Substitutions at the interface between a minibinder and a beta-propeller repeat protein

The target is a PQQ-binding-like beta-propeller repeat protein from an unclassified Streptomyces, and the sequence used here may be one domain of it. Repeats of this family typically fold into the blades of a propeller, each a small beta-sheet.

Target sequence: MRLSDGKEVWSISMQGLLNKNRWSPATVSGALVYAIDGNVLHCRRMSDGAKVWTHELKFRTSSEVGPLVHGRFVYARALEDPALGVAAVRKDTGERAWFHPQEWPIHSMSAEGDRLFLLTHEELTVLSVPA

The binder is a minibinder of 90 residues, and it serves as the first parent.

Starting binder sequence: GSFTVELLVIKESDGVYLLENSLQVDDEEPVISENIIDVNAGSLDDQFKKAAKKFKKAMRKKLKDAGDFMKAASFLDKVMEEGKKYVENQ

Computed backbone of the complex, before any changes:
Amino acid sequence: MRLSDGKEVWSISMQGLLNKNRWSPATVSGALVYAIDGNVLHCRRMSDGAKVWTHELKFRTSSEVGPLVHGRFVYARALEDPALGVAAVRKDTGERAWFHPQEWPIHSMSAEGDRLFLLTHEELTVLSVPA
Amino acid sequence: GSFTVELLVIKESDGVYLLENSLQVDDEEPVISENIIDVNAGSLDDQFKKAAKKFKKAMRKKLKDAGDFMKAASFLDKVMEEGKKYVENQ
Repeated sequence: MRLSDGKEVWSISMQGLLNKNRWSPATVSGALVYAIDGNVLHCRRMSDGAKVWTHELKFRTSSEVGPLVHGRFVYARALEDPALGVAAVRKDTGERAWFHPQEWPIHSMSAEGDRLFLLTHEELTVLSVPA
Repeated sequence: GSFTVELLVIKESDGVYLLENSLQVDDEEPVISENIIDVNAGSLDDQFKKAAKKFKKAMRKKLKDAGDFMKAASFLDKVMEEGKKYVENQ
């Protein structure tokens, strides 16, 4: 029991570390590198870092989570309400192709052939995507 | 950088408590919200959940990285559960 101005006070606190990284993990595909800075997806030339294109994602992201490159697309996860799901961005142009909403945050995402696998804590979703 | 999520439970009178939630990011001014809990006004669980939901809105504005926000929100849920247990045992 703690006192503040004669009143009983109970307290508890928890301390954590902020994510230090500005940039997400990067993914290399050929001569290009893809990474997220804030809510912007970048495609840059690997040889000199020059900007090839950028795409504003318009959803909440984390620098702990990088894009997935597969086939002709770059996939970025929307990780927190109000927009949960995955955005597909054209690898060569940076144009948004589609967005697939999810009820829960995607904690694991992978691709093989013409399939994209999205795993949440409740379900596995399989999408048909161009290879 | 670091953040601290804190809950203070201040007894105002029998069955009436002031909850003070705070989020401190580094040495910046803390984000604070206050809510009154009255054990006779309805479900204690609902009152704590309402207070947590309100504070998450403030935390979301302060923490732009979704990962940082989700960690802080998880800490908030934990401290609110402990605070609820404390009030229940009074």

The site on the target is mainly an exposed strand, from Lys7 to Leu17, with loops beside it that contribute Leu18, Asn19, Arg60 to Glu64, Glu80 and Pro105. Two parts of the binder meet it. Strand 1 (roughly Phe3 to Glu12) runs along the target's strand, and its backbone bonds to the target's backbone from Glu8 to Gly16. Helix 2 (from Ala66 onward) lies across the same strand and reaches the loops, with Asp65 just before it. Everything reported here, structures and outcomes alike, is computed and not measured, so whether any of these designs binds in reality is unknown.

The first candidate carries F3M, D68N and F69M. Together these substitutions are predicted to produce tighter binding than the parent's, a plain gain. In strand 1, Met3 keeps the backbone bond to the target's Gly16 but packs on Leu18 alone, where Phe3 also covers Gly16 and Leu17. In helix 2, Asn68 keeps Asp68's packing on Leu18 and Asn19 and its side-chain bond to Asn19's backbone, and Met69 still packs on Glu80. One possible reason for the gain is that Asn68 makes the same contacts without a negative charge near the target's acidic Glu64. The three are not separated, and this candidate becomes the parent.

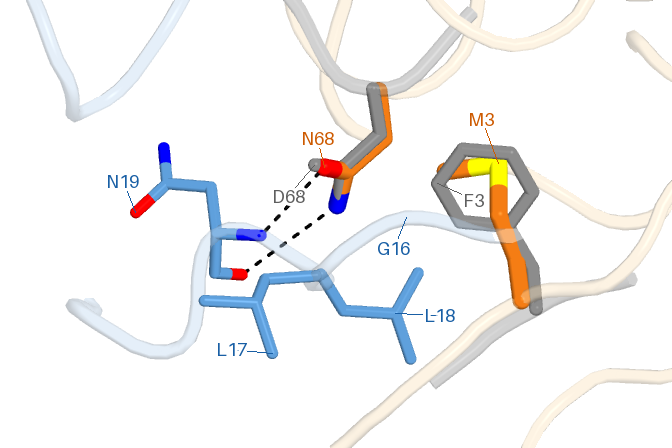
Close-up of F3M and D68N, with the old side chains in gray, the new ones in orange and the target's Gly16, Leu17, Leu18 and Asn19 in blue. Dashes in these pictures mark polar contacts in a single prediction; the text counts only contacts that most of the models share.

The next candidate combines L8D in strand 1 with M70R and E82L in helix 2. Recognition of the target is predicted to be far poorer, and the parent is kept. In the parent, Leu8 packs on the target's Val9 and Ser11, Met70 on Pro105 and Glu82 on Ile12. The variant's complex is not predicted with confidence, so its new contacts cannot be read. A likely contributor is Asp8, which puts a charge where a greasy side chain met Val9.

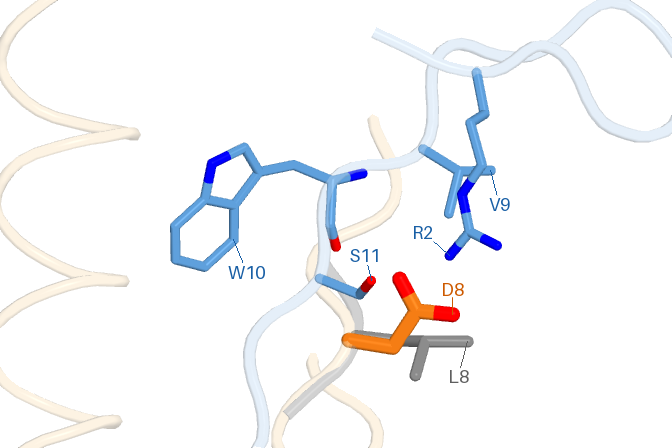
Close-up of L8D laid onto the parent's pose, with the target's Arg2, Val9, Trp10 and Ser11.

K11W, D65N and M70I come next, in strand 1, the loop before helix 2, and helix 2. The predicted result is a much weaker binder, so the parent does not change. Lys11 bonds to the target's Glu8 through its backbone and packs on it, Asp65 bonds to Ser62 and Ser63, and Met70 packs on Pro105. No reliable arrangement emerges for the variant. Trp11 lacks the positive charge that suits Glu8, which may be part of the loss.

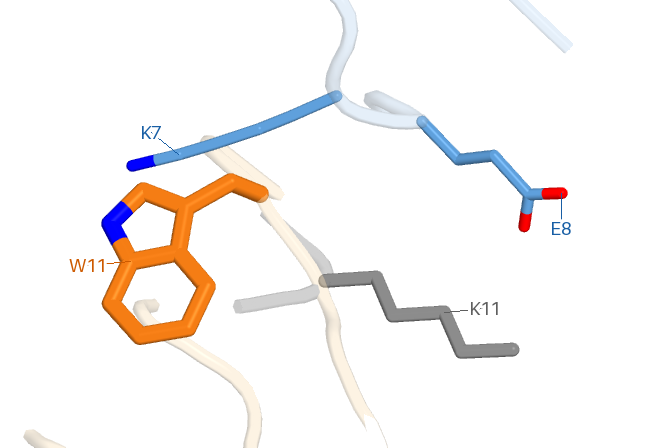
Close-up of K11W laid onto the parent's pose, with the target's Lys7 and Glu8.

Another candidate brings together L7S, L63A and N68L. Introducing them is expected to decrease affinity for the target by a large margin, and the parent stays. Leu7 and Leu63 are recorded as holding the target's Ile12 and Arg60 through their backbones, while Asn68 uses its side chain to bond to Asn19's backbone. The variant's own interface is too uncertain to describe. Leu68 cannot form a side-chain hydrogen bond, which may explain some of the drop.

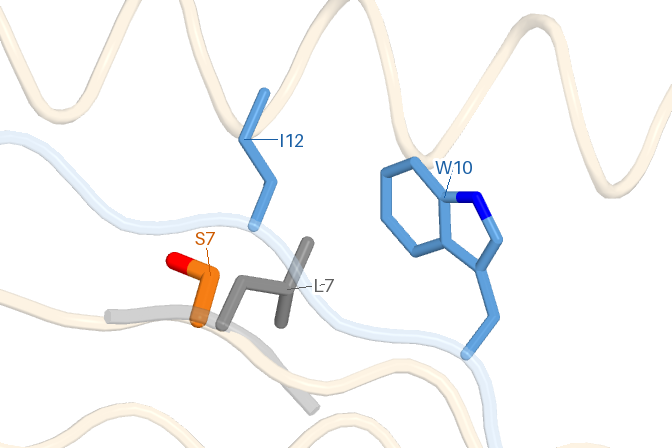
Close-up of L7S laid onto the parent's pose, with the target's Trp10 and Ile12.

M3Y, E12D and K64E are then introduced together. Predicted binding drops sharply, and the parent is retained. Met3 packs on the target's Leu18, Glu12 at the end of strand 1 forms a salt bridge with Lys7, and Lys64 in the loop bonds to Arg60 through its backbone. The prediction gives no trustworthy placement for the replacements. Asp12 keeps the charge of Glu12 on a shorter side chain, so it may reach Lys7 less well.

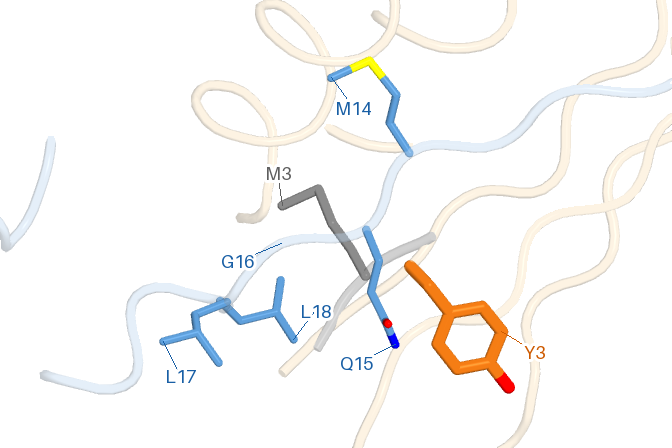
Close-up of M3Y laid onto the parent's pose, with the target's Met14, Gln15, Gly16, Leu17 and Leu18.

The following candidate holds D65H, N68D and K71G. Judged against the parent, the predicted effect on binding is a large reduction, and nothing is carried forward. Here the contacts can be read. His65 gives up Asp65's bonds to the target's Ser62 and Ser63 and packs on Arg22 instead. Gly71 has no side chain with which to replace Lys71's bond to Leu17's backbone. Asp68 keeps the contacts of Asn68. The bonds lost at positions 65 and 71 probably matter, though their shares are unknown.

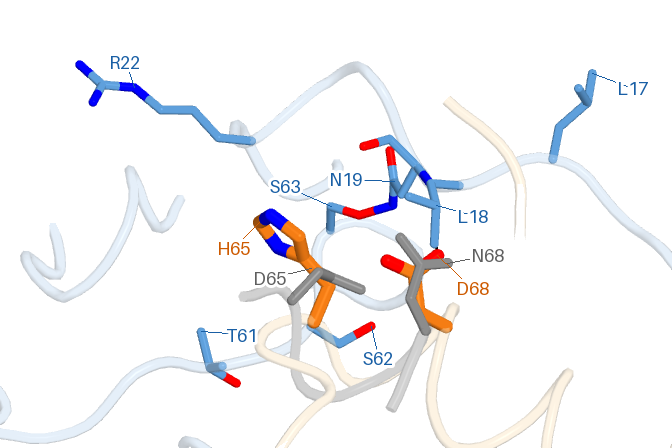
Close-up of D65H and N68D, with the target's Leu17, Leu18, Asn19, Arg22, Thr61, Ser62 and Ser63.

V9R and K11P in strand 1 are joined by R60Q in helix 1. The prediction is for much looser binding than the parent's, and the parent remains in place. Val9 and Lys11 pair with the backbones of the target's Trp10 and Glu8, and Arg60 forms salt bridges with Glu80 and Asp81. The variant yields no dependable model of the interface. Gln60 is uncharged and cannot form those salt bridges, a plausible part of the cost.

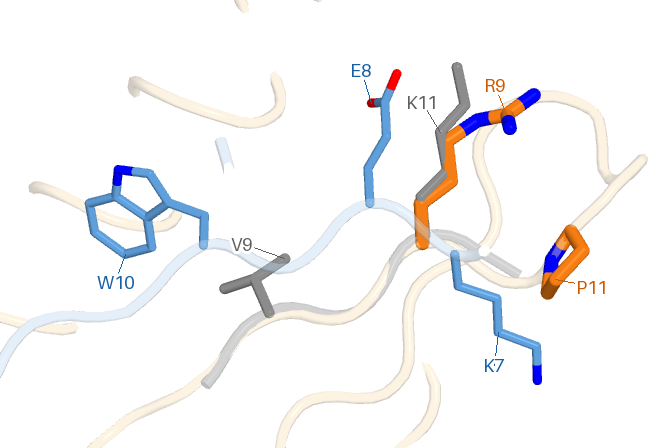
Close-up of V9R and K11P laid onto the parent's pose, with the target's Lys7, Glu8 and Trp10.

In the candidate with G1R, E82D and Y86F, recognition of the target is predicted to be far poorer, and the parent holds. Gly1 bonds to the backbone of the target's Leu18, Glu82 packs on Ile12, and Tyr86, near the end of helix 2, packs on Trp10. Phe86 is still aromatic, so lost aromaticity cannot be the cause. With no confident complex to examine, the contacts do not show which substitution does the damage.

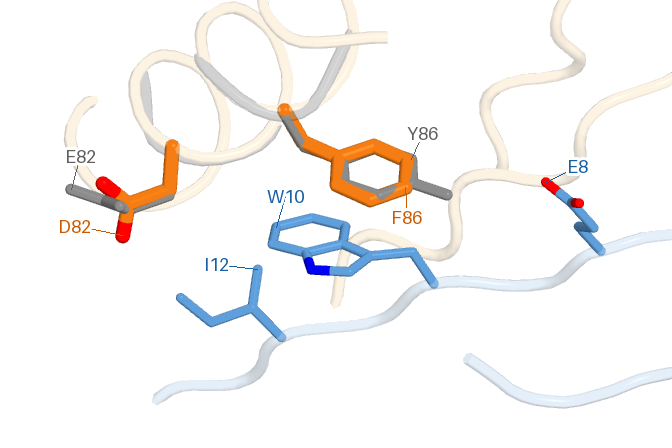
Close-up of E82D and Y86F laid onto the parent's pose, with the target's Glu8, Trp10 and Ile12.

I10M, K78N and E82D are tried next. They are predicted to leave the binder much weaker, so the parent is unchanged. Ile10 in strand 1 packs on the target's Lys7 and Val9, while Lys78 and Glu82 in helix 2 pack on Met14 and Ile12. The replacements have no well-defined position. Asn78 and Asp82 are both shorter than the residues they replace, which may thin the helix's cover over the target's strand.

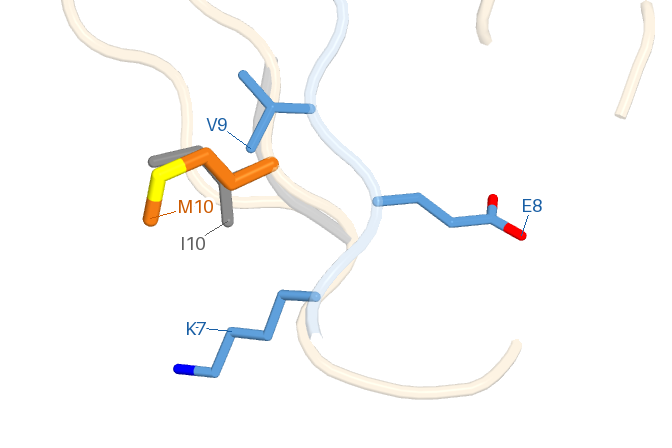
Close-up of I10M laid onto the parent's pose, with the target's Lys7, Glu8 and Val9.

S2H, I10V and V25I form the next candidate. Introducing them is predicted to increase affinity for the target by a large margin, and this candidate becomes the new parent. Ser2 has only slight contact with the target, whereas His2 packs on Leu17. Val10 packs on Lys7 and Val9 just as Ile10 does. Ile25, in strand 2, touches Leu18 less than Val25. Thr4 now packs on Gln15, while Leu8 no longer packs on Ser11. The larger His2 may help by covering Leu17, but the three substitutions are not tested apart.

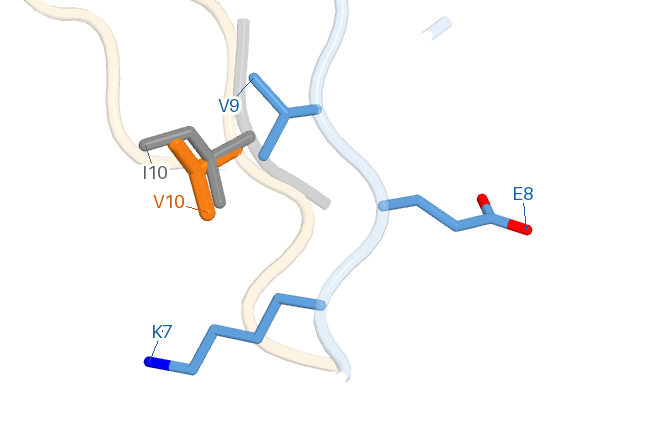
Close-up of I10V, with the target's Lys7, Glu8 and Val9.

T4L, G67E and F75M are added to this new parent. Predicted binding drops steeply, and the parent is kept. Leu4 still packs on the target's Gln15 and gains Ser13, but loses Thr4's hydrogen bond to Gln15. Met75 packs on Met14, Gln15 and Gly16 as Phe75 does. Glu67, at the start of helix 2, sits close to the target's Glu64, and repulsion between these like charges is a reasonable suspect.

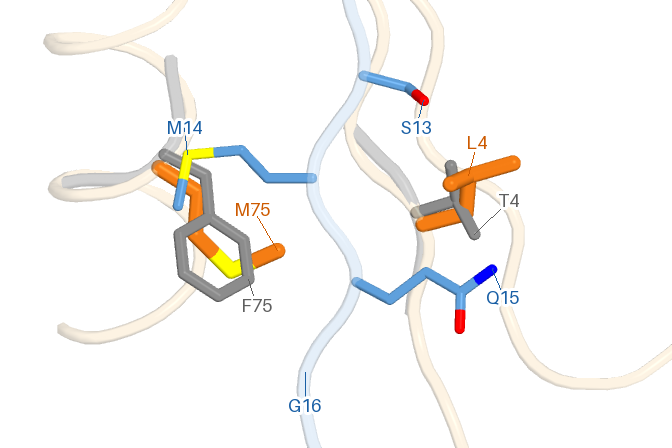
Close-up of T4L and F75M, with the target's Ser13, Met14, Gln15 and Gly16.

V10I, M69F and A73V follow, the first two restoring residues of the starting binder. The predicted effect is a large reduction, and the parent stands. Ile10 packs on the target's Lys7 and Val9, and Phe69 on Glu80, just as the residues they replace do. Position 73 has no steady contact either way. Val79 loses its packing on Met14, while Leu8 regains Ser11. These small shifts do not explain so large a loss.

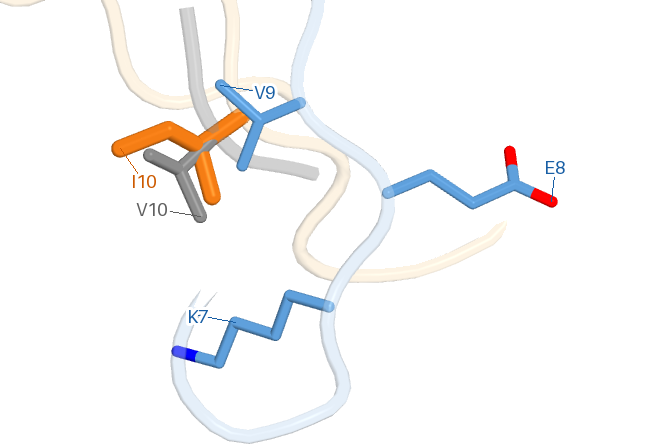
Close-up of V10I, with the target's Lys7, Glu8 and Val9.

E6G, L7A and Y86E are combined next. They are predicted to produce far looser binding than the parent's, and none is kept. Glu6 packs on the target's Ser13, Leu7 pairs with Ile12 through its backbone, and Tyr86 packs on Trp10. The new complex cannot be placed with confidence. Glu86 swaps an aromatic ring for a charge beside Trp10, which is likely to be unfavorable.

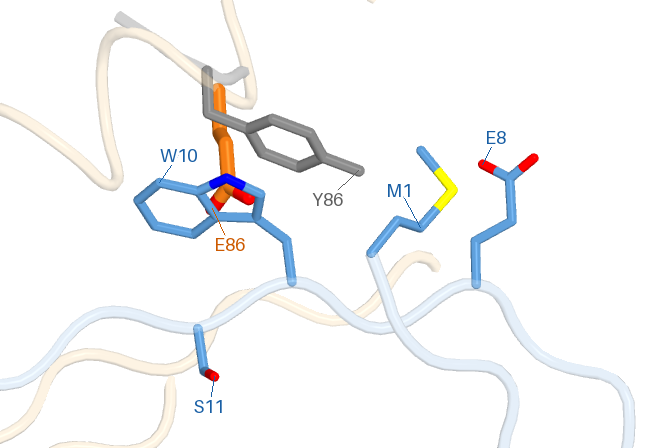
Close-up of Y86E laid onto the parent's pose, with the target's Met1, Glu8, Trp10 and Ser11.

With D65E, M70L and V79A, recognition of the target is predicted to be much poorer, and the parent does not move. Glu65 largely keeps Asp65's bonds around the target's Asn19 and Ser63, and Leu70 still packs on Pro105. Ala79 makes only light contact with Ile12 and Met14, where Val79 packs firmly. Lys71 gains a salt bridge with Glu64, but Asp26 loses its own with Lys20. The smaller Ala79 may account for part of the loss.

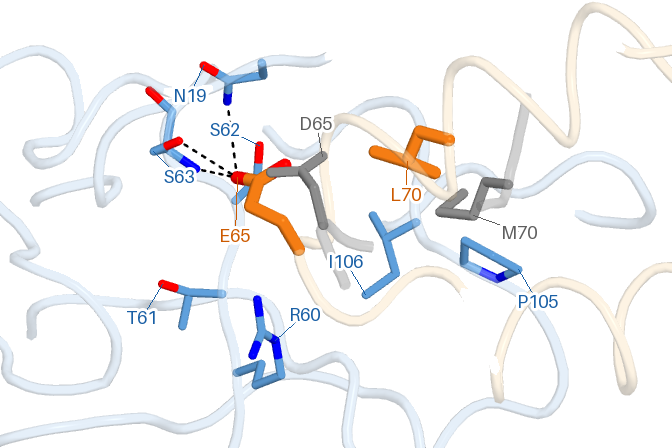
Close-up of D65E and M70L, with the target's Asn19, Arg60, Thr61, Ser62, Ser63, Pro105 and Ile106.

A66P, N68D and F75M make up a further candidate. It is predicted to be a much weaker binder, and the parent is retained. Pro66 still packs on the target's Arg60 and Thr61 but loses Ala66's backbone bond to Thr61 and its packing on Leu79. Asp68 keeps Asn68's contacts but now sits near Glu64, and Met75 no longer packs on Gly16. The lost backbone bond is one plausible cause, and the like charges at Asp68 may be another.

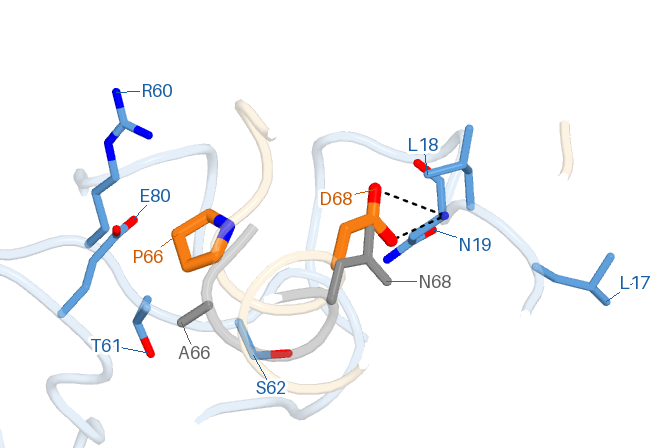
Close-up of A66P and N68D, with the target's Leu17, Leu18, Asn19, Arg60, Thr61, Ser62 and Glu80.

The last candidate carries T4N, R60K and A66L. These substitutions are predicted to decrease affinity for the target greatly, and the parent is not replaced. Thr4 bonds to the target's Gln15, Arg60 forms a salt bridge with Glu80, and Ala66 fits against Arg60, Thr61 and Leu79. The variant's interface is not resolved. Lys60 keeps the positive charge, so the bulk of Leu66 in a place that holds a small residue may be the greater problem.

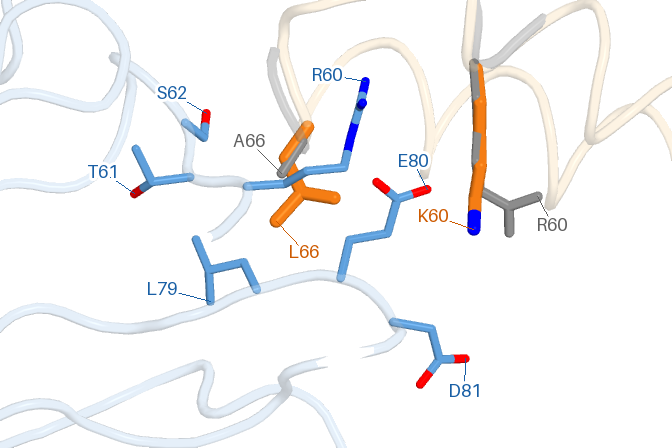
Close-up of R60K and A66L laid onto the parent's pose, with the target's Arg60, Thr61, Ser62, Leu79, Glu80 and Asp81.

The best design overall is therefore the parent that carries S2H, F3M, I10V, V25I, D68N and F69M. It is predicted to bind far better than the starting binder.

Final binder sequence: GHMTVELLVVKESDGVYLLENSLQIDDEEPVISENIIDVNAGSLDDQFKKAAKKFKKAMRKKLKDAGNMMKAASFLDKVMEEGKKYVENQ

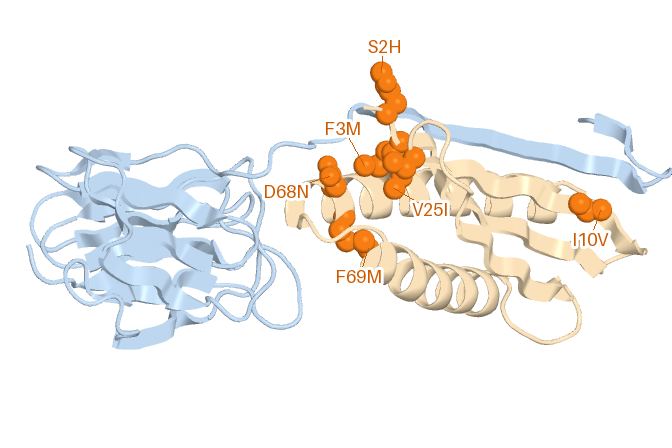
The whole final complex, with the target in pale blue, the binder in pale orange and the side chains that differ from the start as orange spheres.

For this target, the predictions favor a binder strand that pairs with the strand from Glu8 to Gly16 and a helix that covers it. Along the binder's strand, they favor greasy residues at positions 8 and 9, near the target's Val9 and Trp10, and Val at position 10, although Ile and Met there were tried only in company. They also favor Thr4 beside Gln15, Lys11 beside Glu8 and Glu12 opposite Lys7. At the loops, Asp65 serves the serines at 62 and 63, and Asn, His and Glu all appear there only in weaker candidates. A small residue suits position 66, Arg60 suits Glu80, and Asn68 suits Asn19, with Asp68 making the same contacts but never appearing in a candidate that improves on an Asn68 parent. On the helix, Val79 and Tyr86 cover Ile12, Met14 and Trp10. The things to avoid are charges set against the greasy stretch, added acid near Glu64, and shortened or missing side chains where the parent makes a contact. Because substitutions were always tried in groups, each of these preferences is a lead and not an isolated effect.